Engineer: The target is a DUF6894 domain-containing protein from Methylobacterium: MRSRRLSIGAVMPRYFFHVFDSDACHDHEGKELPNWQAAQVVAILHMGTILQNNAAEISVGDDWHMDVMNETGILLFRLDFSIVRSAILDQISNKYIYLDSNNKDL

The starting binder is a 126-residue nanobody: EVQLVESGGGLVQPGGSLRLSCAASGRTISDYDMAWFRQAPGQEREFVAGIKAFFSYPLYADSVRGRFTNSRDNSKNTLYLQMNSLRAEDTAVYYCAAAEDDIYGLIFSASYFDYWGQGTLVTVSS

Structure prediction before any mutation:
Amino acid sequence: MRSRRLSIGAVMPRYFFHVFDSDACHDHEGKELPNWQAAQVVAILHMGTILQNNAAEISVGDDWHMDVMNETGILLFRLDFSIVRSAILDQISNKYIYLDSNNKDL
Amino acid sequence: EVQLVESGGGLVQPGGSLRLSCAASGRTISDYDMAWFRQAPGQEREFVAGIKAFFSYPLYADSVRGRFTNSRDNSKNTLYLQMNSLRAEDTAVYYCAAAEDDIYGLIFSASYFDYWGQGTLVTVSS
């Protein structure tokens, strides 16, 4: 009765964490967690780990997302990450590139 | 308890390839955070690649990203490291490491891991 509910694996739902950056990284293994709120914490920590590990590879204007699904394939929630380029950044980049291309010897 | 045995090391020329295997026994590897570390003479162990138990997105040190592929085969209870475009600076003893999953665990740090294999030597020389 109470001891069965404390048993790991038998009663705990399994959640899947699919990452979509430039490629799709499907989670075929999943993780048994007590509830979807625990899955949300795991998803946030996972996103933080990816961002930390890939910080040098992520560019302004990139975006990607993580889909968290249950074991029946239902999407429960999505985490989105994006770096939104501002108009001023475009103006600075275009001005620098334009000046550089028109004045090769600069 | 999990026991880890690495294999696949050897001598290879620059630009060559090797595939390392880390066979696990005692427990299923899907319950563990797992990583490859390497240690060159006179250096500390450094993180190479890892995979957390709760997600399948592999993580890499910047020095190996794009050249090495870390993968897990649960049916064989084995972690693999495919090493391509090998360079002299990749010469090291490569270790497989495991720790019971911890959602806050720092798999980039050797001190996080409790279980280690014996290591397998990779030598890249012309």
């Amino acid at each position: 009765m109470r001891s069965r509910r404390l048993s790991i694996g038998a009663v705990m739902p399994r959640y899947f964490f699919h990452v979509f950056d430039s490629d799709a990284c499907h989670d075929h293994e999943g993780k048994e967690l007590p509830n979807w709120q625990a899955a949300q914490v795991v998803a946030i920590l996972h996103m933080g780990t990816i961002l930390q590990n890939n910080a040098a590879e992520i560019s302004v204007g990139d975006d990607w997302h993580m889909d968290v699904m249950n074991e029946t394939g239902i999407l429960l929630f999505r985490l989105d990450f994006s770096i939104v380029r501002s108009a001023i950044l475009d103006q600075i980049s275009n001005k620098y590139i334009y000046l550089d291309s028109n004045n090769k010897d600069l | 308890e999990v026991q880890l045995v690495e294999s696949g090391g050897g001598l290879v020329q620059p630009g060559g390839s090797l595939r390392l295997s880390c066979a696990a026994s005692g427990r299923t590897i899907s319950d563990y955070d797992m990583a490859w570390f390497r240690q060159a003479p006179g250096q500390e162990r450094e993180f190479v690649a890892g995979i957390k138990a709760f997600f399948s997105y592999p993580l890499y040190a910047d020095s190996v990203r794009g050249r090495f592929t870390n993968s897990r085969d649960n049916s064989k209870n084995t972690l693999y490291l495919q090493m391509n475009s090998l360079r002299a600076e990749d010469t090291a003893v490569y270790y497989c490491a495991a720790a019971e999953d911890d959602i806050y665990g720092l798999i980039f740090s050797a001190s996080y891991f409790d279980y280690w294999g014996q290591g397998t030597l990779v030598t890249v020389s012309s």

Where does it sit?

Analyst: Against a helical stretch of the target and a neighboring loop. In the binder's CDR2, Phe55 rests on target His46, while Tyr57 lies against target Val19, Cys25, His46 and Ile50. CDR3 covers target Leu45, Thr49 and Asn53, and framework Arg72 forms a salt bridge with target Glu29. Numbering runs sequentially along each chain, without an antibody scheme. All structures and binding outcomes here are computed estimates, and none has been measured.

Engineer: Binder Phe55 touches target His46, and binder Ser56 grazes target Cys25, Asp27 and His28. Is F55I+S56H better, worse or a tie?

Analyst: A predicted tie, so the starting design stays. Ile55 still meets target His46, and His56 hydrogen-bonds to target Glu29. The replacements could each be neutral or could cancel out.

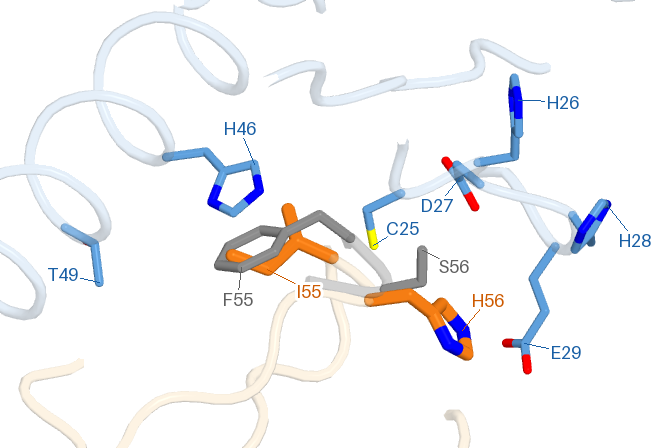
F55I+S56H near target Glu29 and His46, with old side chains gray, new ones orange and target residues blue. Each close-up shows one of several predicted models, with close polar atoms joined by dashes; the text follows the consensus of the predictions, so the two can differ.

Engineer: Binder Pro58 only brushes target Cys25. Would ordering P58K give me a better binder?

Analyst: No, a worse one is predicted, with no reliable placement on the target. Proline restricts the backbone, so it may matter more for holding neighboring Tyr57 in place than for its own contact.

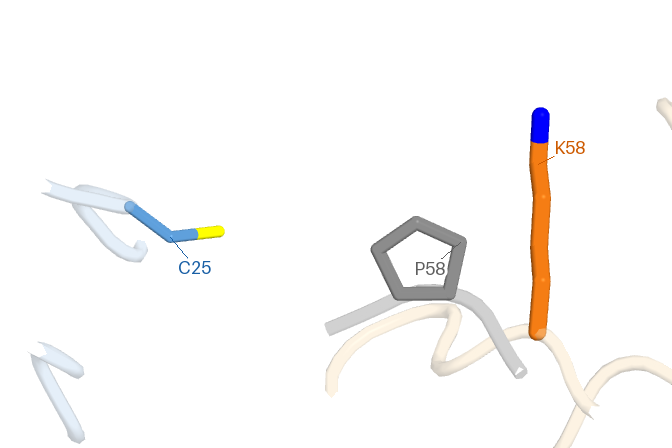
P58K beside target Cys25.

Engineer: Binder Lys52 has no consistent contact, while Phe108 lies against target Thr49 and Asn53. Does K52N+F108Y send binding up, down or leave it flat?

Analyst: Down, by prediction. The variant has no dependable bound structure, and I cannot divide the blame between the replacements.

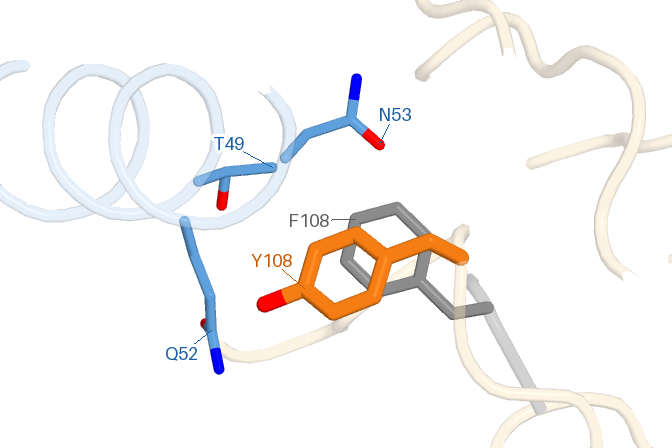
F108Y with target Thr49, Gln52 and Asn53.

Engineer: Back to binder Phe55, on target His46. Should I prioritize F55L?

Analyst: Yes, predicted binding rises, and this becomes the best design so far. Leu55 keeps target His46 and also reaches Ile50. That added hydrophobic contact may explain the gain.

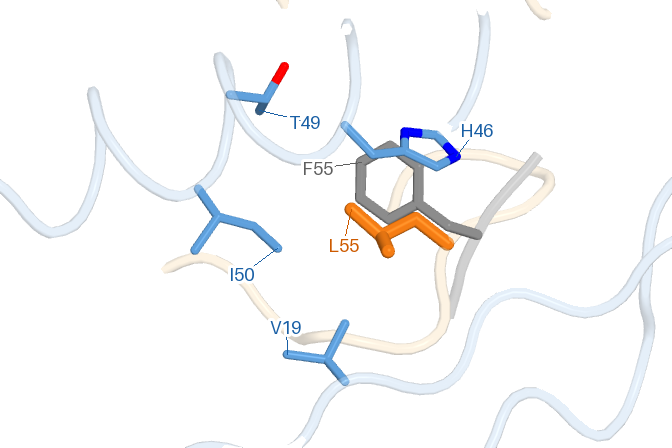
F55L among target Val19, His46, Thr49 and Ile50.

Engineer: Binder Tyr57 now sits against target Val19, Cys25 and Ile50, hydrogen-bonding to Asp21 and Asn54. Verdict on Y57M?

Analyst: Strongly detrimental in the prediction, with no trustworthy placement. Methionine is hydrophobic, but it lacks the ring and hydroxyl that probably suit this partly polar patch.

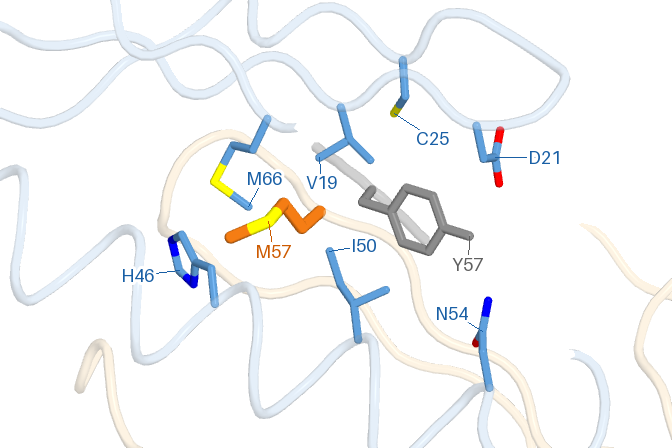
Y57M laid onto the earlier design's pose, near target Val19, Asp21, Ile50 and Asn54.

Engineer: In CDR3, Ile103 contacts target Val42 and Leu45, and Leu106 skims target Gln52. If the binder carried I103M+L106R, would binding get stronger?

Analyst: No, it is expected to weaken. Met103 keeps only target Leu45, and Arg106 finds no lasting partner. Binder Lys52 shifts from target His46 to Thr49, binder Arg65 gains a salt bridge to target Glu57, and binder Arg72 loses its bridge to target Glu29. Poorer packing on the helix may contribute, but neither replacement is isolated.

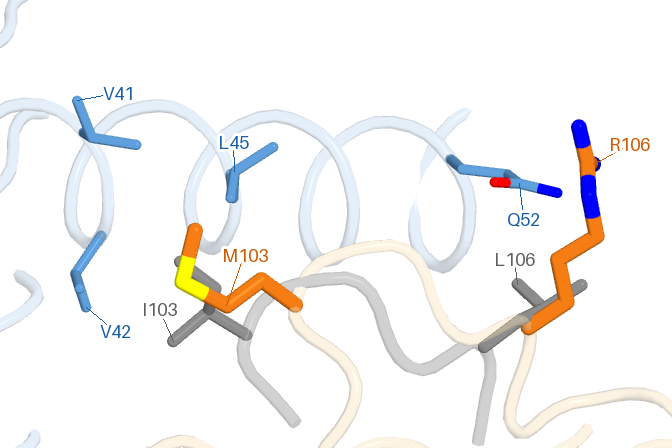
I103M+L106R with target Val42, Leu45 and Gln52.

Engineer: Binder Tyr57 hydrogen-bonds to target Asp21 and Asn54, and asparagine is polar too. How would you tag Y57N: better, worse or tie?

Analyst: Far worse, as computed, and no convincing complex emerges. Asparagine is probably too short to reach those partners and cannot supply the ring's packing.

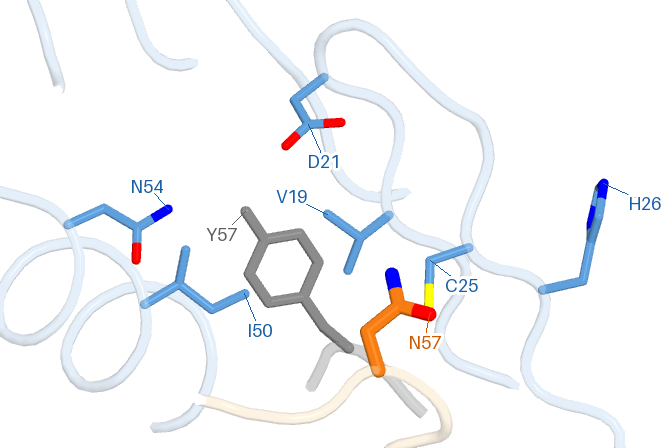
Y57N overlaid on the earlier design's pose, with target Asp21, Cys25, Ile50 and Asn54.

Engineer: Binder Phe108 currently covers target Thr49, Gln52 and Asn53. Would ordering F108L get me a better binder?

Analyst: No, a worse one by prediction, and its placement is uncertain. A broad, flat ring may cover this part of the helix better than branched leucine.

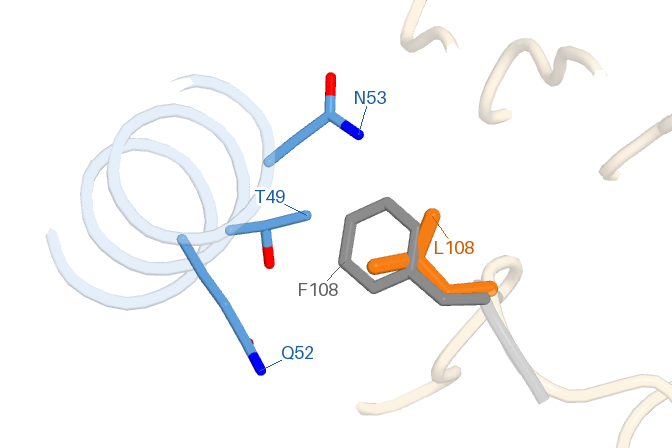
F108L against target Thr49, Gln52 and Asn53.

Engineer: Binder Pro58 still has just its glancing contact with target Cys25. Up, down or flat for P58M?

Analyst: Predicted binding goes sharply down, without a reliable bound arrangement. Both charged and hydrophobic replacements now lose here, which suggests that proline's backbone shape matters.

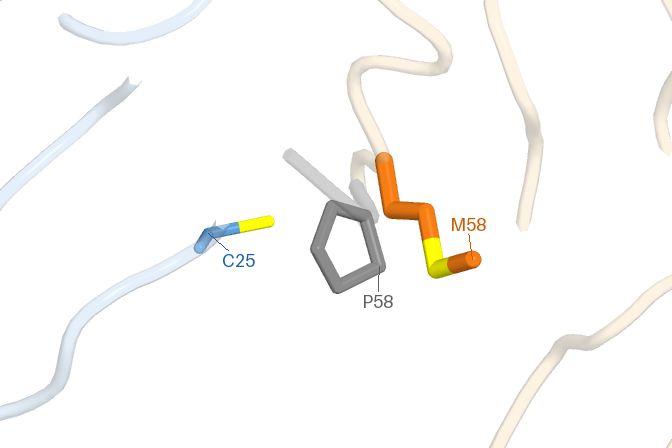
P58M superimposed on the earlier design's pose, beside target Cys25.

Engineer: Binder Asp101 forms a salt bridge with target Lys31, and Phe108 lies on target Thr49, Gln52 and Asn53. Should I prioritize D101G+F108G?

Analyst: No, predicted binding falls steeply, and no placement is credible. The glycines remove both side chains and may loosen CDR3, though their separate costs are unknown.

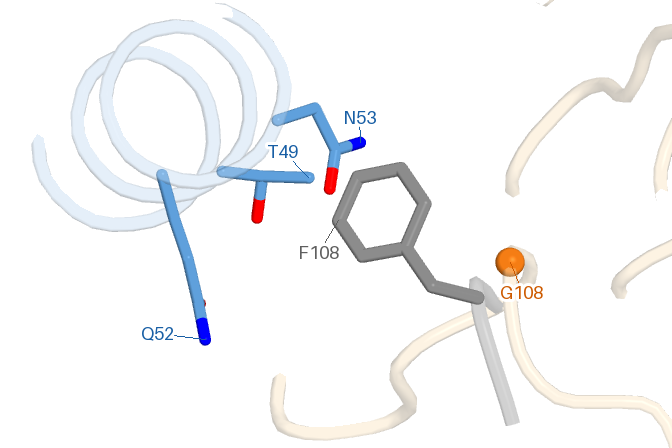
F108G facing target Thr49, Gln52 and Asn53.

Engineer: Verdict on D101N, which removes the binder charge paired with target Lys31?

Analyst: Neutral in the prediction, so the best design so far still carries only F55L. Asn101 has no stable contact, and binder Lys52 loses a contact with target His46. The salt bridge appears dispensable in this design.

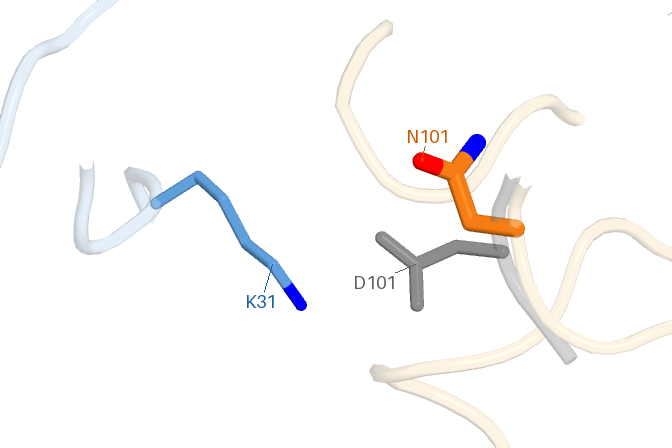
D101N near target Lys31.

Engineer: Binder Ile103 rests on target Val42 and Leu45, with Leu106 just reaching target Gln52. Would I103L+L106N strengthen binding?

Analyst: Yes, modelled binding strengthens, and both join F55L in the best design so far. Leu103 and Asn106 touch the same target residues as before, while binder Lys52 leaves target His46 and binder Arg72 loses its bridge to target Glu29. These contacts do not explain the gain, and neither replacement can take sole credit.

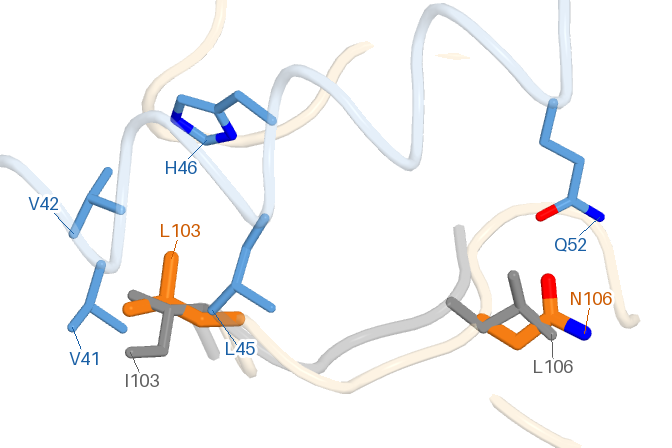
I103L+L106N alongside target Val42, Leu45 and Gln52.

Engineer: In that design, binder Asp101 has no regular partner, and Phe108 still covers target Thr49, Gln52 and Asn53. Better, worse or tie for D101P+F108Y?

Analyst: Worse, by prediction. Pro101 also lacks a partner, and Tyr108 trades the packing for a hydrogen bond to target Asn53, although binder Arg72 regains its bridge. The lost packing may be costly, but proline could also distort CDR3.

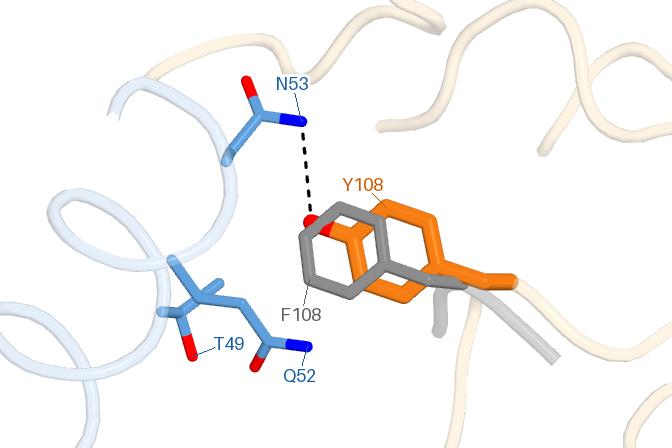
F108Y next to target Thr49, Gln52 and Asn53.

Engineer: Binder Leu55 touches target His46 and Ile50. Would ordering L55F, restoring the original residue, give me a better binder than I have now?

Analyst: Yes, a far better one is predicted, making it the best design so far. Phe55 now reaches target Phe17 as well as His46 and Ile50. Binder Ser56 gains a hydrogen bond to the backbone of target His28, and binder Lys52 and Arg72 recover their contacts, though binder Phe54 loses a backbone hydrogen bond to target His46. Leucine wins without the CDR3 replacements, so they may alter how the larger ring seats.

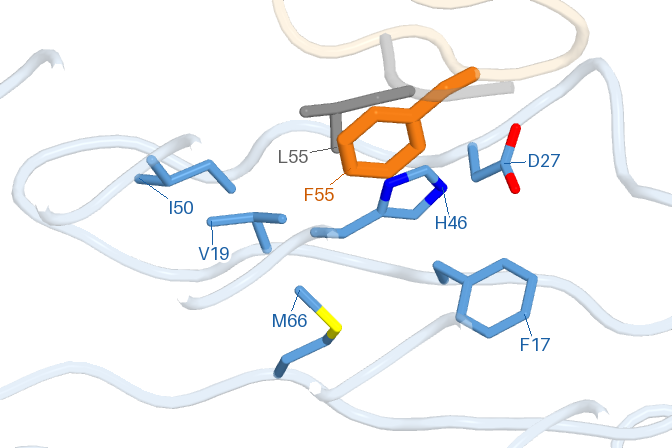
L55F among target Phe17, Val19, His46 and Ile50.

Engineer: With binder Phe55 on target Phe17, His46 and Ile50, binder Asp101 again pairs with target Lys31. Up, down or flat for F55W+D101Q?

Analyst: Far down, as computed. Trp55 hydrogen-bonds to target His46 and touches Val42 and Thr49, but misses Phe17 and Ile50. Gln101 makes a hydrogen bond to target Lys31 in place of the salt bridge. Tryptophan may be too bulky, but either replacement could be responsible.

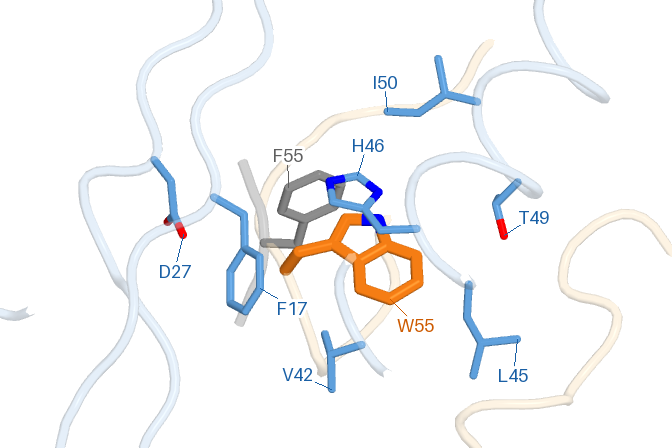
F55W with target Phe17, Val42, His46, Thr49 and Ile50.

Engineer: Binder Tyr57 retains its packing and its hydrogen bonds to target Asp21 and Asn54. Verdict on Y57F?

Analyst: Detrimental to predicted binding. Phe57 still contacts target Val19, Cys25 and Ile50, but both hydrogen bonds disappear with the hydroxyl. The milder loss than with methionine or asparagine suggests that ring and hydroxyl both contribute.

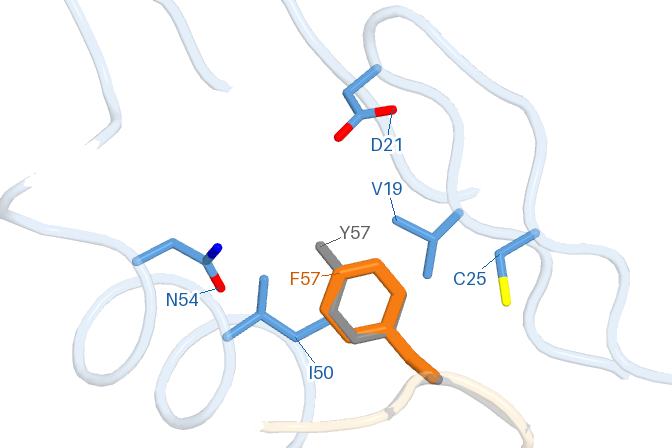
Y57F amid target Val19, Asp21, Cys25, Ile50 and Asn54.

Engineer: If the binder carried D101Q alone, replacing the aspartate paired with target Lys31, would binding get stronger?

Analyst: No, it is predicted to weaken greatly. Gln101 hydrogen-bonds to target Lys31, while binder Phe55 exchanges target Ile50 for Val42. Binder Lys52 loses target His46, and binder Ser56 its bond to target His28. Since asparagine is tolerated in an earlier design, glutamine's length or the changed surroundings may matter more than charge alone. The F55W+D101Q loss therefore need not come from tryptophan.

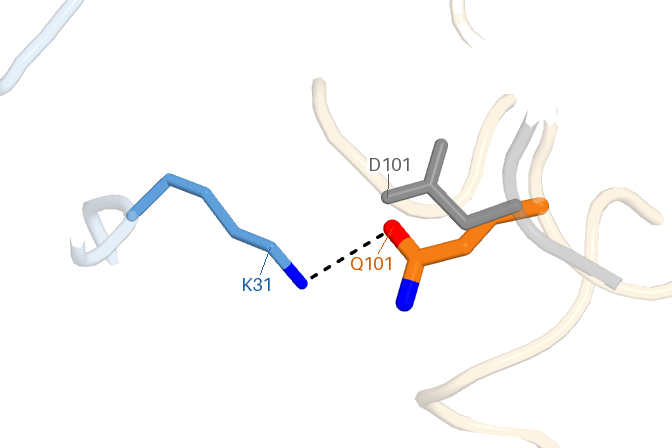
D101Q beside target Lys31.

Engineer: Binder Phe55 sits against target Phe17, His46 and Ile50. Is F55D better, worse or a tie?

Analyst: Far worse in the prediction. Asp55 hydrogen-bonds to target His46 and lies against Asp27, leaving Phe17 and Ile50. Binder Phe54 picks up target Phe17, Val42 and His46, but binder Ser56 loses its bonds to target Asp27 and His28. A carboxylate probably fits poorly on a hydrophobic patch beside another acid.

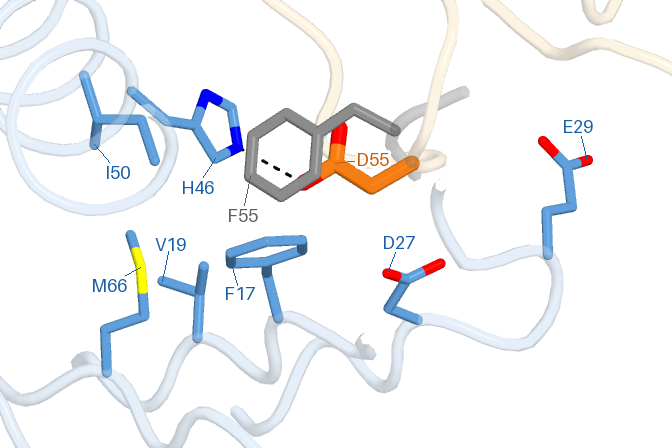
F55D near target Phe17, Asp27, His46 and Ile50.

Engineer: Which design is best overall?

Analyst: The starting nanobody with I103L+L106N, its Phe55 restored. It has a confidently modelled interface and is predicted to bind far better than the start: EVQLVESGGGLVQPGGSLRLSCAASGRTISDYDMAWFRQAPGQEREFVAGIKAFFSYPLYADSVRGRFTNSRDNSKNTLYLQMNSLRAEDTAVYYCAAAEDDLYGNIFSASYFDYWGQGTLVTVSS

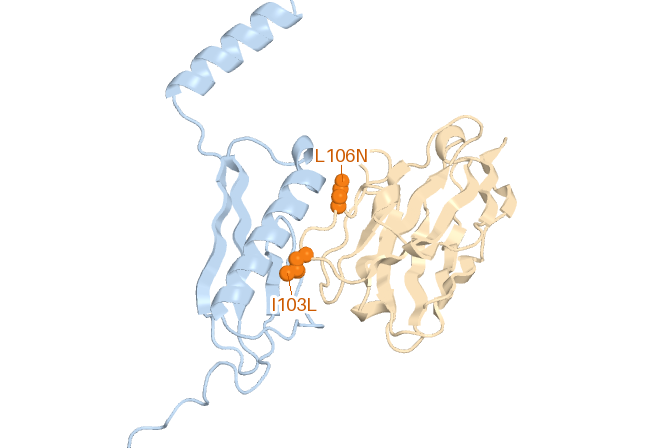
The final complex, with the target pale blue, the binder pale orange and the I103L+L106N side chains as orange spheres.

Engineer: What does this target want from a binder?

Analyst: The predictions favor three aromatic anchors on the binder. Tyr57 combines ring packing with hydrogen bonds to target Asp21 and Asn54. Phe108 covers target Thr49, Gln52 and Asn53. Phe55 meets target Phe17, His46 and Ile50, though it beats leucine only with the binder's Leu103 and Asn106 pair in place, where Leu103 supplies hydrophobic contact with target Val42 and Leu45.

Around those anchors, they favor keeping binder Pro58, probably for backbone shape, and a short Asp101 near target Lys31. They disfavor removing the ring or hydroxyl at binder position 57, a smaller side chain at 108, an acid at 55 and glutamine at 101.